Target, a DUF6894 domain-containing protein from Hyphomicrobiales: MPRYFFATRVGADLLPDPEGRTLRDADEAWEVARNLIREVLRESGPTSRLLSAILEVTDEAGEIVFEFPFSEAVVPPGEPGGTLH

Starting binder, a 124-residue nanobody: QVQLQESGGGLVQAGGSLRLSCTTSGFSLLLFISSWFRQAPGEEREFVGAINLIDGSTDYADSVKGRFTISRDNAKNTFYLQMNSLKTEDTAVYYCAKTGLYTIPTSPSDYLYWGQGTQVTVSS

Predicted starting complex, target first:
């Protein structure tokens, strides 16, 4: 099973993911990324700083698999499930 | 499951120094704030200080400013408490904690994950 690394970029700062996680495939990695971002935005609120953040997902070779802007995971109040529909 | 493990506690003479470590294991992504708390017998858990792992900014309780320093090694999922000029009043169980908030909170109720604690004893 492939290993993926989830680094968080906020402005010029980068928080690396030194452990990574072994997941089934890139589709599972995408679901993991979305759920983590939504949890953080729910707990902290969608501040302008966090909404400008990007989750960079790479493989063991260091190649970018995908990038997930935090703004694309926002669930507005009153919408059922947000981006899941 | 996220797990935090403190190490480095022990017995030290007043005026001495000690360095605590907290290592995070499990899928700990997006836990931006790492903090130290302490609890003396019969007292509430007290904020000692914290670091934002992304930008390295710190905050400290007034009682430890200038004596304690928090640092991080994000590549090792580890953050540290350097304690200098220790006083007998610093004797406590020290806990590390983490939260997904982006701004440093000082209340224990704002922290999601906790270590089991390490004893620090400062003798006169």

The site combined target helix residues (V32, L36, V40, S44, R49, L50), strand residues (F6, T8, V10, D13, L15) and the P16–R21 loop. The nanobody's CDR1 covered the hydrophobic surface between helix and strands, CDR2 lay against the strands, and CDR3 reached target S44, R49 and L50. Numbering is sequential along each chain, without an antibody scheme.

All structures and binding outcomes were computed, and none was tested experimentally. Each candidate introduced binder mutations into the parent sequence, the best design up to that point.

## Candidate 1

In mutant F32->E, predicted target binding was diminished. In CDR1, F32 had rested on target L15, V40 and L50, and the variant could not be placed reliably. A carboxylate probably suited these hydrophobic neighbors poorly.

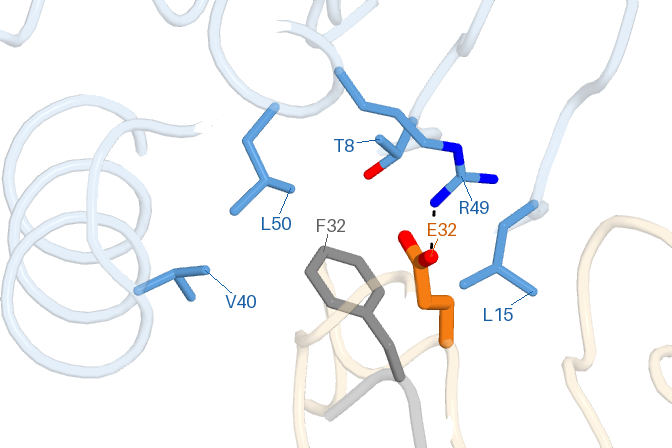
F32->E, with the old side chain gray, the new one orange, and target T8, L15, V40, R49 and L50 blue. Only one of the repeated predictions is pictured each time, with dashes for its possible hydrogen bonds; the text counts only contacts that most of the models share.

## Candidate 2

For the binder carrying G26->N/F27->D, modeled association was disfavored relative to the parent sequence. In CDR1, G26 had grazed target E19, while F27 had packed against target F6, R21, V32 and L36. No dependable pose emerged. Lost aromatic packing was a plausible cause, although neither mutation was isolated.

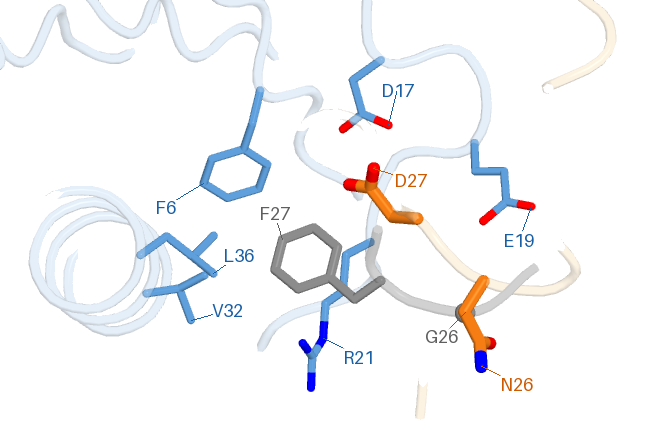
G26->N/F27->D laid onto the parent pose, near target F6, E19, R21, V32 and L36.

## Candidate 3

Judged against the parent sequence, the L112->K variant's predicted hold on the target was firmer. The CDR3 leucine had only brushed target E43, whereas lysine formed salt bridges with target E39 and E43. Its positive charge apparently complemented this acidic helix face, and the variant became the parent sequence.

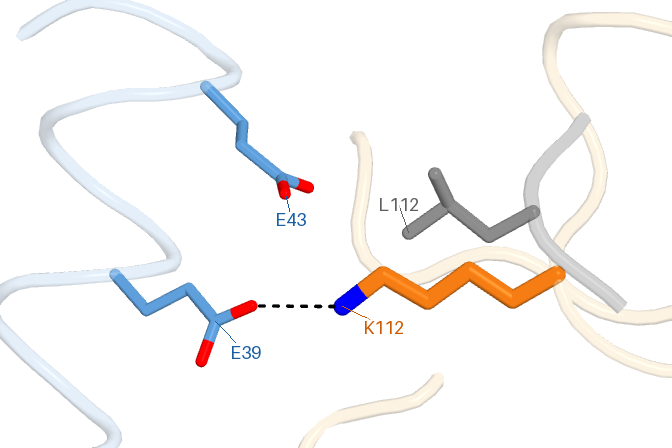
L112->K beside target E39 and E43.

## Candidate 4

Predicted binding by the D55->Y/L101->F variant trailed far behind that of the parent sequence. D55 in CDR2 had lightly touched target D13 and R49, and L101 in CDR3 had leaned on target E43. The two rings may have crowded the interface, but the variant's placement was too uncertain to tell.

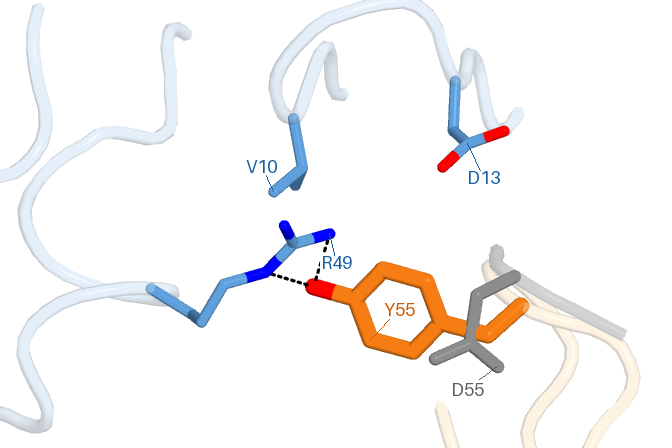
D55->Y near target V10, D13 and R49.

## Candidate 5

In mutant G100->Y/Y102->D, computed binding was roughly preserved. In CDR3, Y100 packed against target E39, V40 and E43, where glycine had made little contact. D102 kept target L50 and hydrogen-bonded to T47, but lacked tyrosine's bonds to S44 and R49. Gains and losses may have canceled, and the parent sequence was retained.

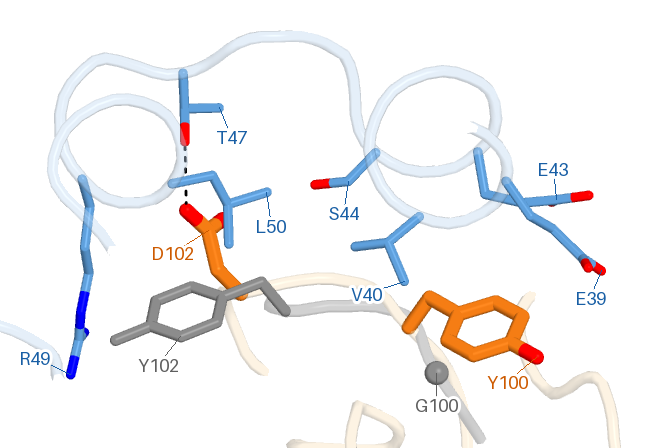
G100->Y/Y102->D near target E39, V40, E43, T47, R49 and L50.

## Candidate 6

For the binder carrying L53->N/Y102->L, predicted association was less favorable than for the parent sequence. In CDR2, the polar N53 largely gave up leucine's packing against target L15. Binder L102 still met target R49 and L50 but lost the hydrogen bonds to S44 and R49. Either loss could have contributed.

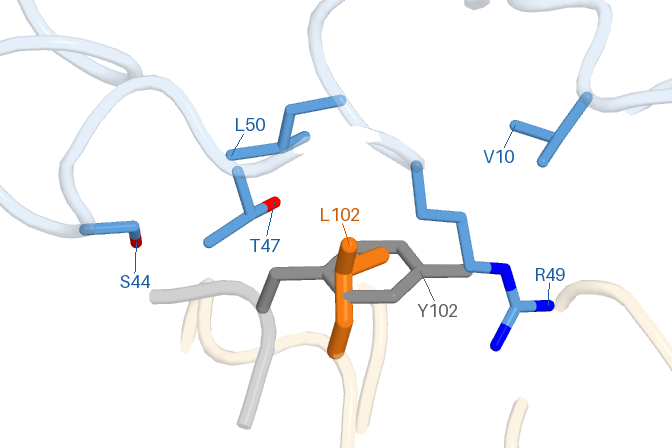
Y102->L near target S44, R49 and L50.

## Candidate 7

Against the parent sequence, the L30->G variant's modeled hold was neither firmer nor looser. Removing this CDR1 side chain left only glancing contact with target L36 and V40, suggesting that its packing there had brought little net benefit. The parent sequence stayed unchanged.

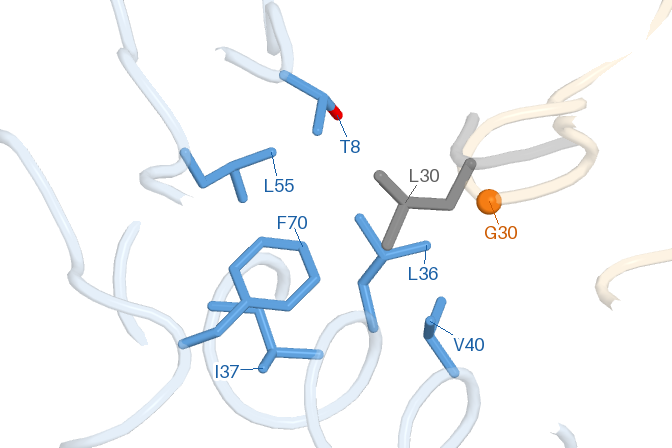
L30->G near target T8, L36, I37 and V40.

## Candidate 8

Computed binding by the F32->I/Y102->R variant fell far short of that of the parent sequence. Binder F32 had contacted target T8, L15 and V40, and binder Y102 had engaged S44, R49 and L50. No credible complex was obtained. Isoleucine may have underfilled the ring's space, and arginine may have repelled target R49.

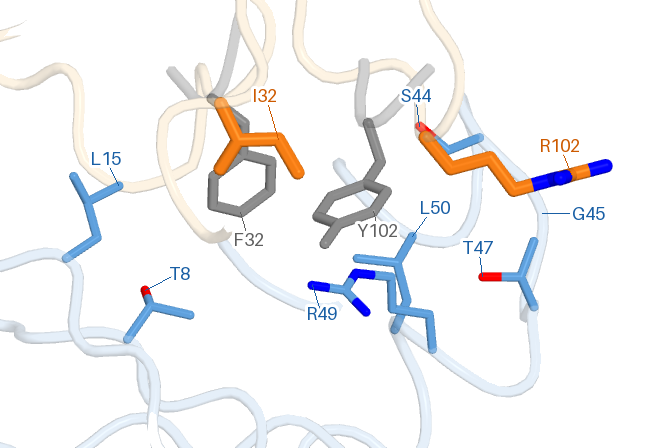
F32->I/Y102->R near target T8, L15, S44, R49 and L50.

## Candidate 9

In mutant L53->F/I54->H, predicted binding was greatly diminished. Both CDR2 residues had rested on target L15, with I54 also reaching target V10. The variant's pose was unresolved, but this strand surface may have accommodated aliphatic side chains more readily than rings.

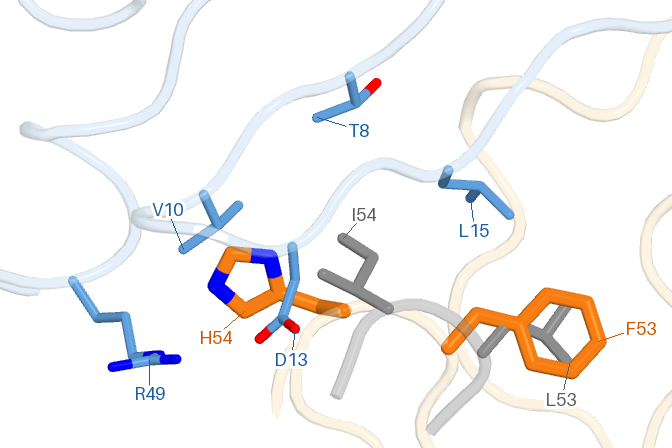
L53->F/I54->H laid onto the parent pose, near target V10, D13 and L15.

## Candidate 10

For the binder carrying G26->Q/L53->E, modeled association was strongly disfavored relative to the parent sequence. Binder G26 had made a backbone hydrogen bond to target E19, and binder L53 had covered target L15. Without a reliable pose, reduced backbone freedom and charge beside a hydrophobic residue both remained possible explanations.

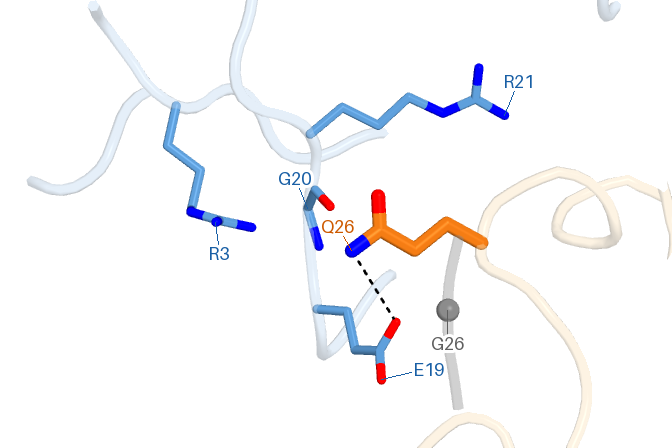
G26->Q near target R3, E19, G20 and R21.

## Candidate 11

Compared with the parent sequence, the D55->S/Y102->L variant's predicted hold was looser. Binder position 55 remained peripheral, just reaching target D13. Binder L102 kept target L50 but lost the contacts with S44 and R49, which seemed the likelier cause.

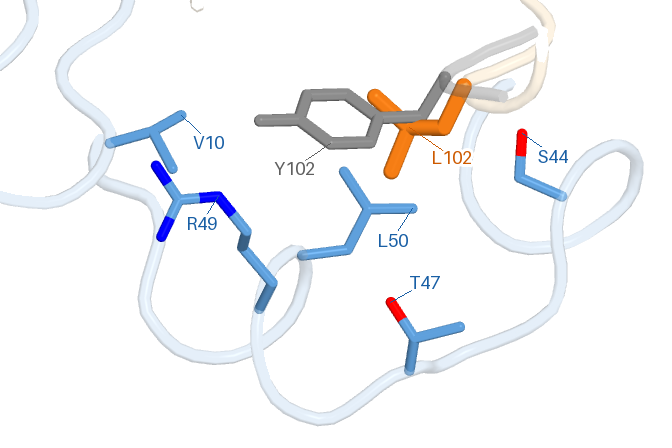
Y102->L beside target S44, T47, R49 and L50.

## Candidate 12

Predicted binding by the L29->S/T103->D variant surpassed that of the parent sequence. In CDR1, leucine's packing against target F6 and L36 gave way to a serine hydrogen bond with the F6 backbone, and binder L30 gained contact with target T8. CDR3 position 103 made no consistent contact before or after. The small hydroxyl side chain may have suited the strand backbone, although its effect was not isolated. Both mutations were carried forward.

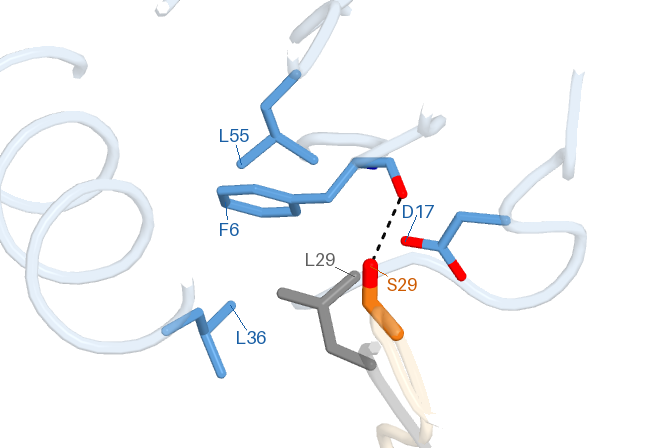
L29->S near target F6, D17, L36 and L55.

## Candidate 13

In mutant L31->V/G100->Y, computed binding was diminished. CDR1 position 31 skimmed target L15 with either side chain. Binder Y100 added packing against target E39, V40 and E43 and a backbone hydrogen bond to S44, so the contacts did not explain the decline.

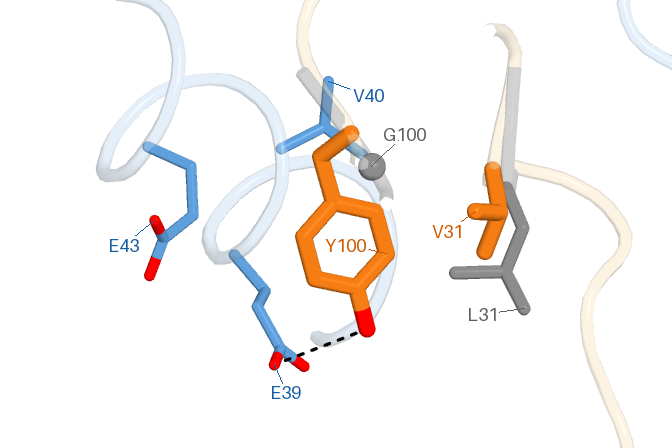
L31->V/G100->Y with target E39, V40 and E43.

## Candidate 14

For the binder carrying D55->S/L101->Y, predicted association was on par with the parent sequence. Serine removed a salt bridge that D55 made with target R49 in this parent, and Y101 touched target E43 and S44 more lightly than leucine had. Neither interaction appeared essential, and the mutations were not kept.

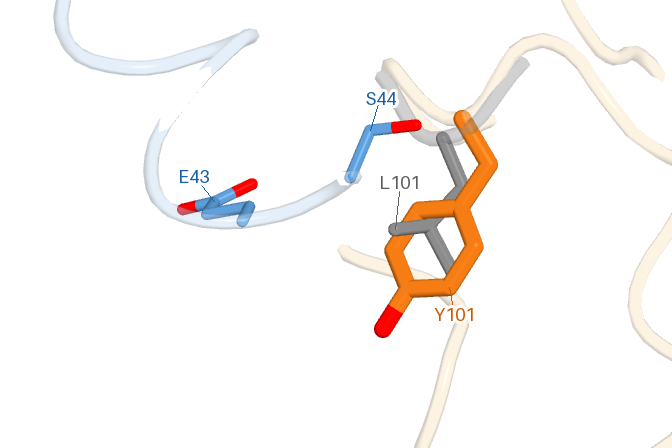
L101->Y beside target E43 and S44.

## Candidate 15

Judged against the parent sequence, the F27->W/F32->H variant's modeled hold was far looser. Binder W27 kept phenylalanine's contacts, added target G20 and V32, and hydrogen-bonded to D17. Binder H32, however, lost the packing against target T8, L15, V40 and F70, merely grazing L15 and L50. The more polar histidine was the likelier liability, though a cost from tryptophan's bulk could not be excluded.

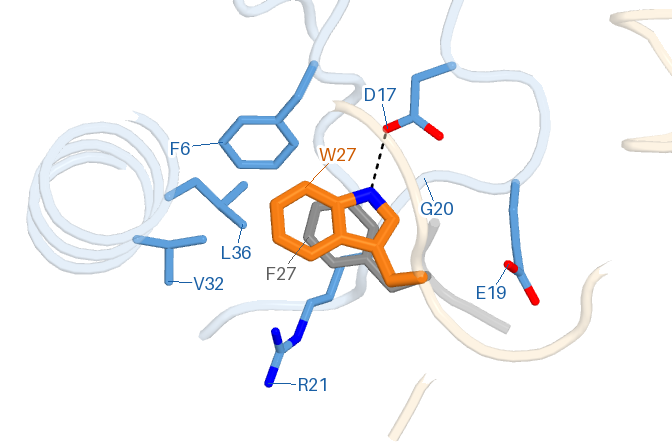
F27->W near target F6, D17, G20, R21, V32 and L36.

## Candidate 16

Computed binding by the L30->G/G100->Q variant exceeded that of the parent sequence. Binder G30 relinquished most contact with target T8, L36, I37 and V40, while Q100 packed against target E43, which glycine had scarcely reached. Because L30->G alone had been neutral in an earlier parent, glutamine plausibly supplied the gain, although the two may have acted together. Both were carried forward.

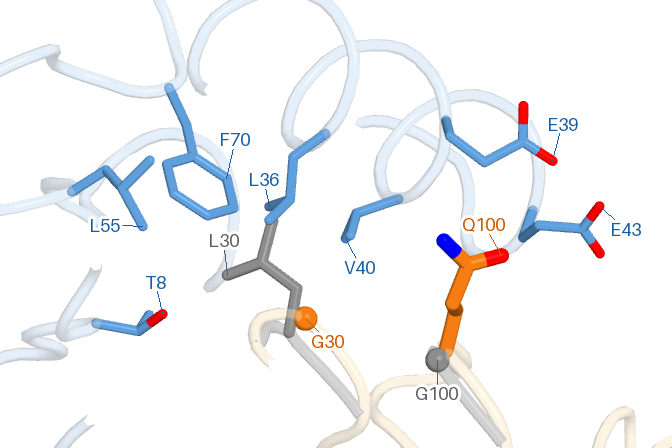
L30->G/G100->Q near target T8, L36, V40 and E43.

## Candidate 17

In mutant Q100->T/Y102->L, predicted binding was diminished. Binder T100 still met target E43, and L102 still met target R49 and L50. However, the backbone hydrogen bond to target S44 disappeared, as did binder F32's contact with target F70. Every candidate containing Y102->L had declined, implicating that mutation, though it was never tried alone.

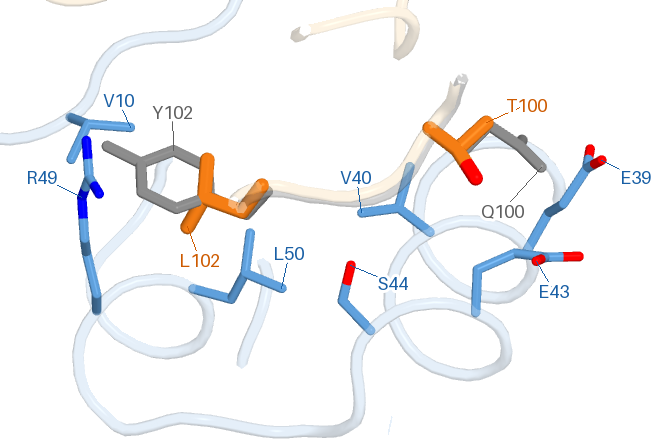
Q100->T/Y102->L near target E43, S44, R49 and L50.

## Final design and target preferences

The best design was candidate 16, which carried L29->S/L30->G/G100->Q/T103->D/L112->K and ranked far above the starting binder in predicted binding.

Final sequence: QVQLQESGGGLVQAGGSLRLSCTTSGFSSGLFISSWFRQAPGEEREFVGAINLIDGSTDYADSVKGRFTISRDNAKNTFYLQMNSLKTEDTAVYYCAKTQLYDIPTSPSDYKYWGQGTQVTVSS

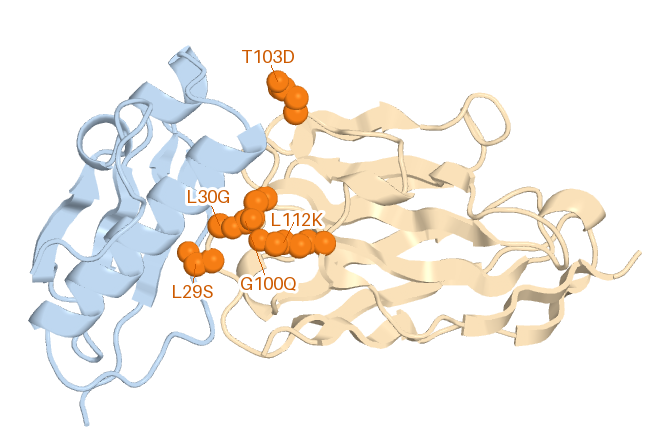
The final complex, with the target pale blue, the binder pale orange and side chains differing from the start as orange spheres.

The predictions favored a hydrophobic center built on binder F27, against target F6, R21, V32 and L36, and binder F32, against target T8, L15, V40 and F70. The binder's aliphatic L53 and I54 covered the strand around target L15, while framework N74 and N77 met target L15, P16 and P18.

Around this center, the favored binder residues were G26 for a backbone bond to target E19, a small hydroxyl at 29 for the target F6 backbone, glutamine at 100 against target E43, and tyrosine at 102 by target S44, R49 and L50. Lysine at 112, facing the acidic helix at target E39, was the only gain isolated by a single mutation. Binder position 30 needed no side chain.

The predictions argued against charge at binder position 32 and, less directly because the mutations were paired, against other replacements of F27 or F32, polar or aromatic substitutions in the L53–I54 pair, and leucine or arginine at 102. Added aromatic bulk at 55, 100 or 101 never accompanied a predicted improvement, even where it enlarged the contact.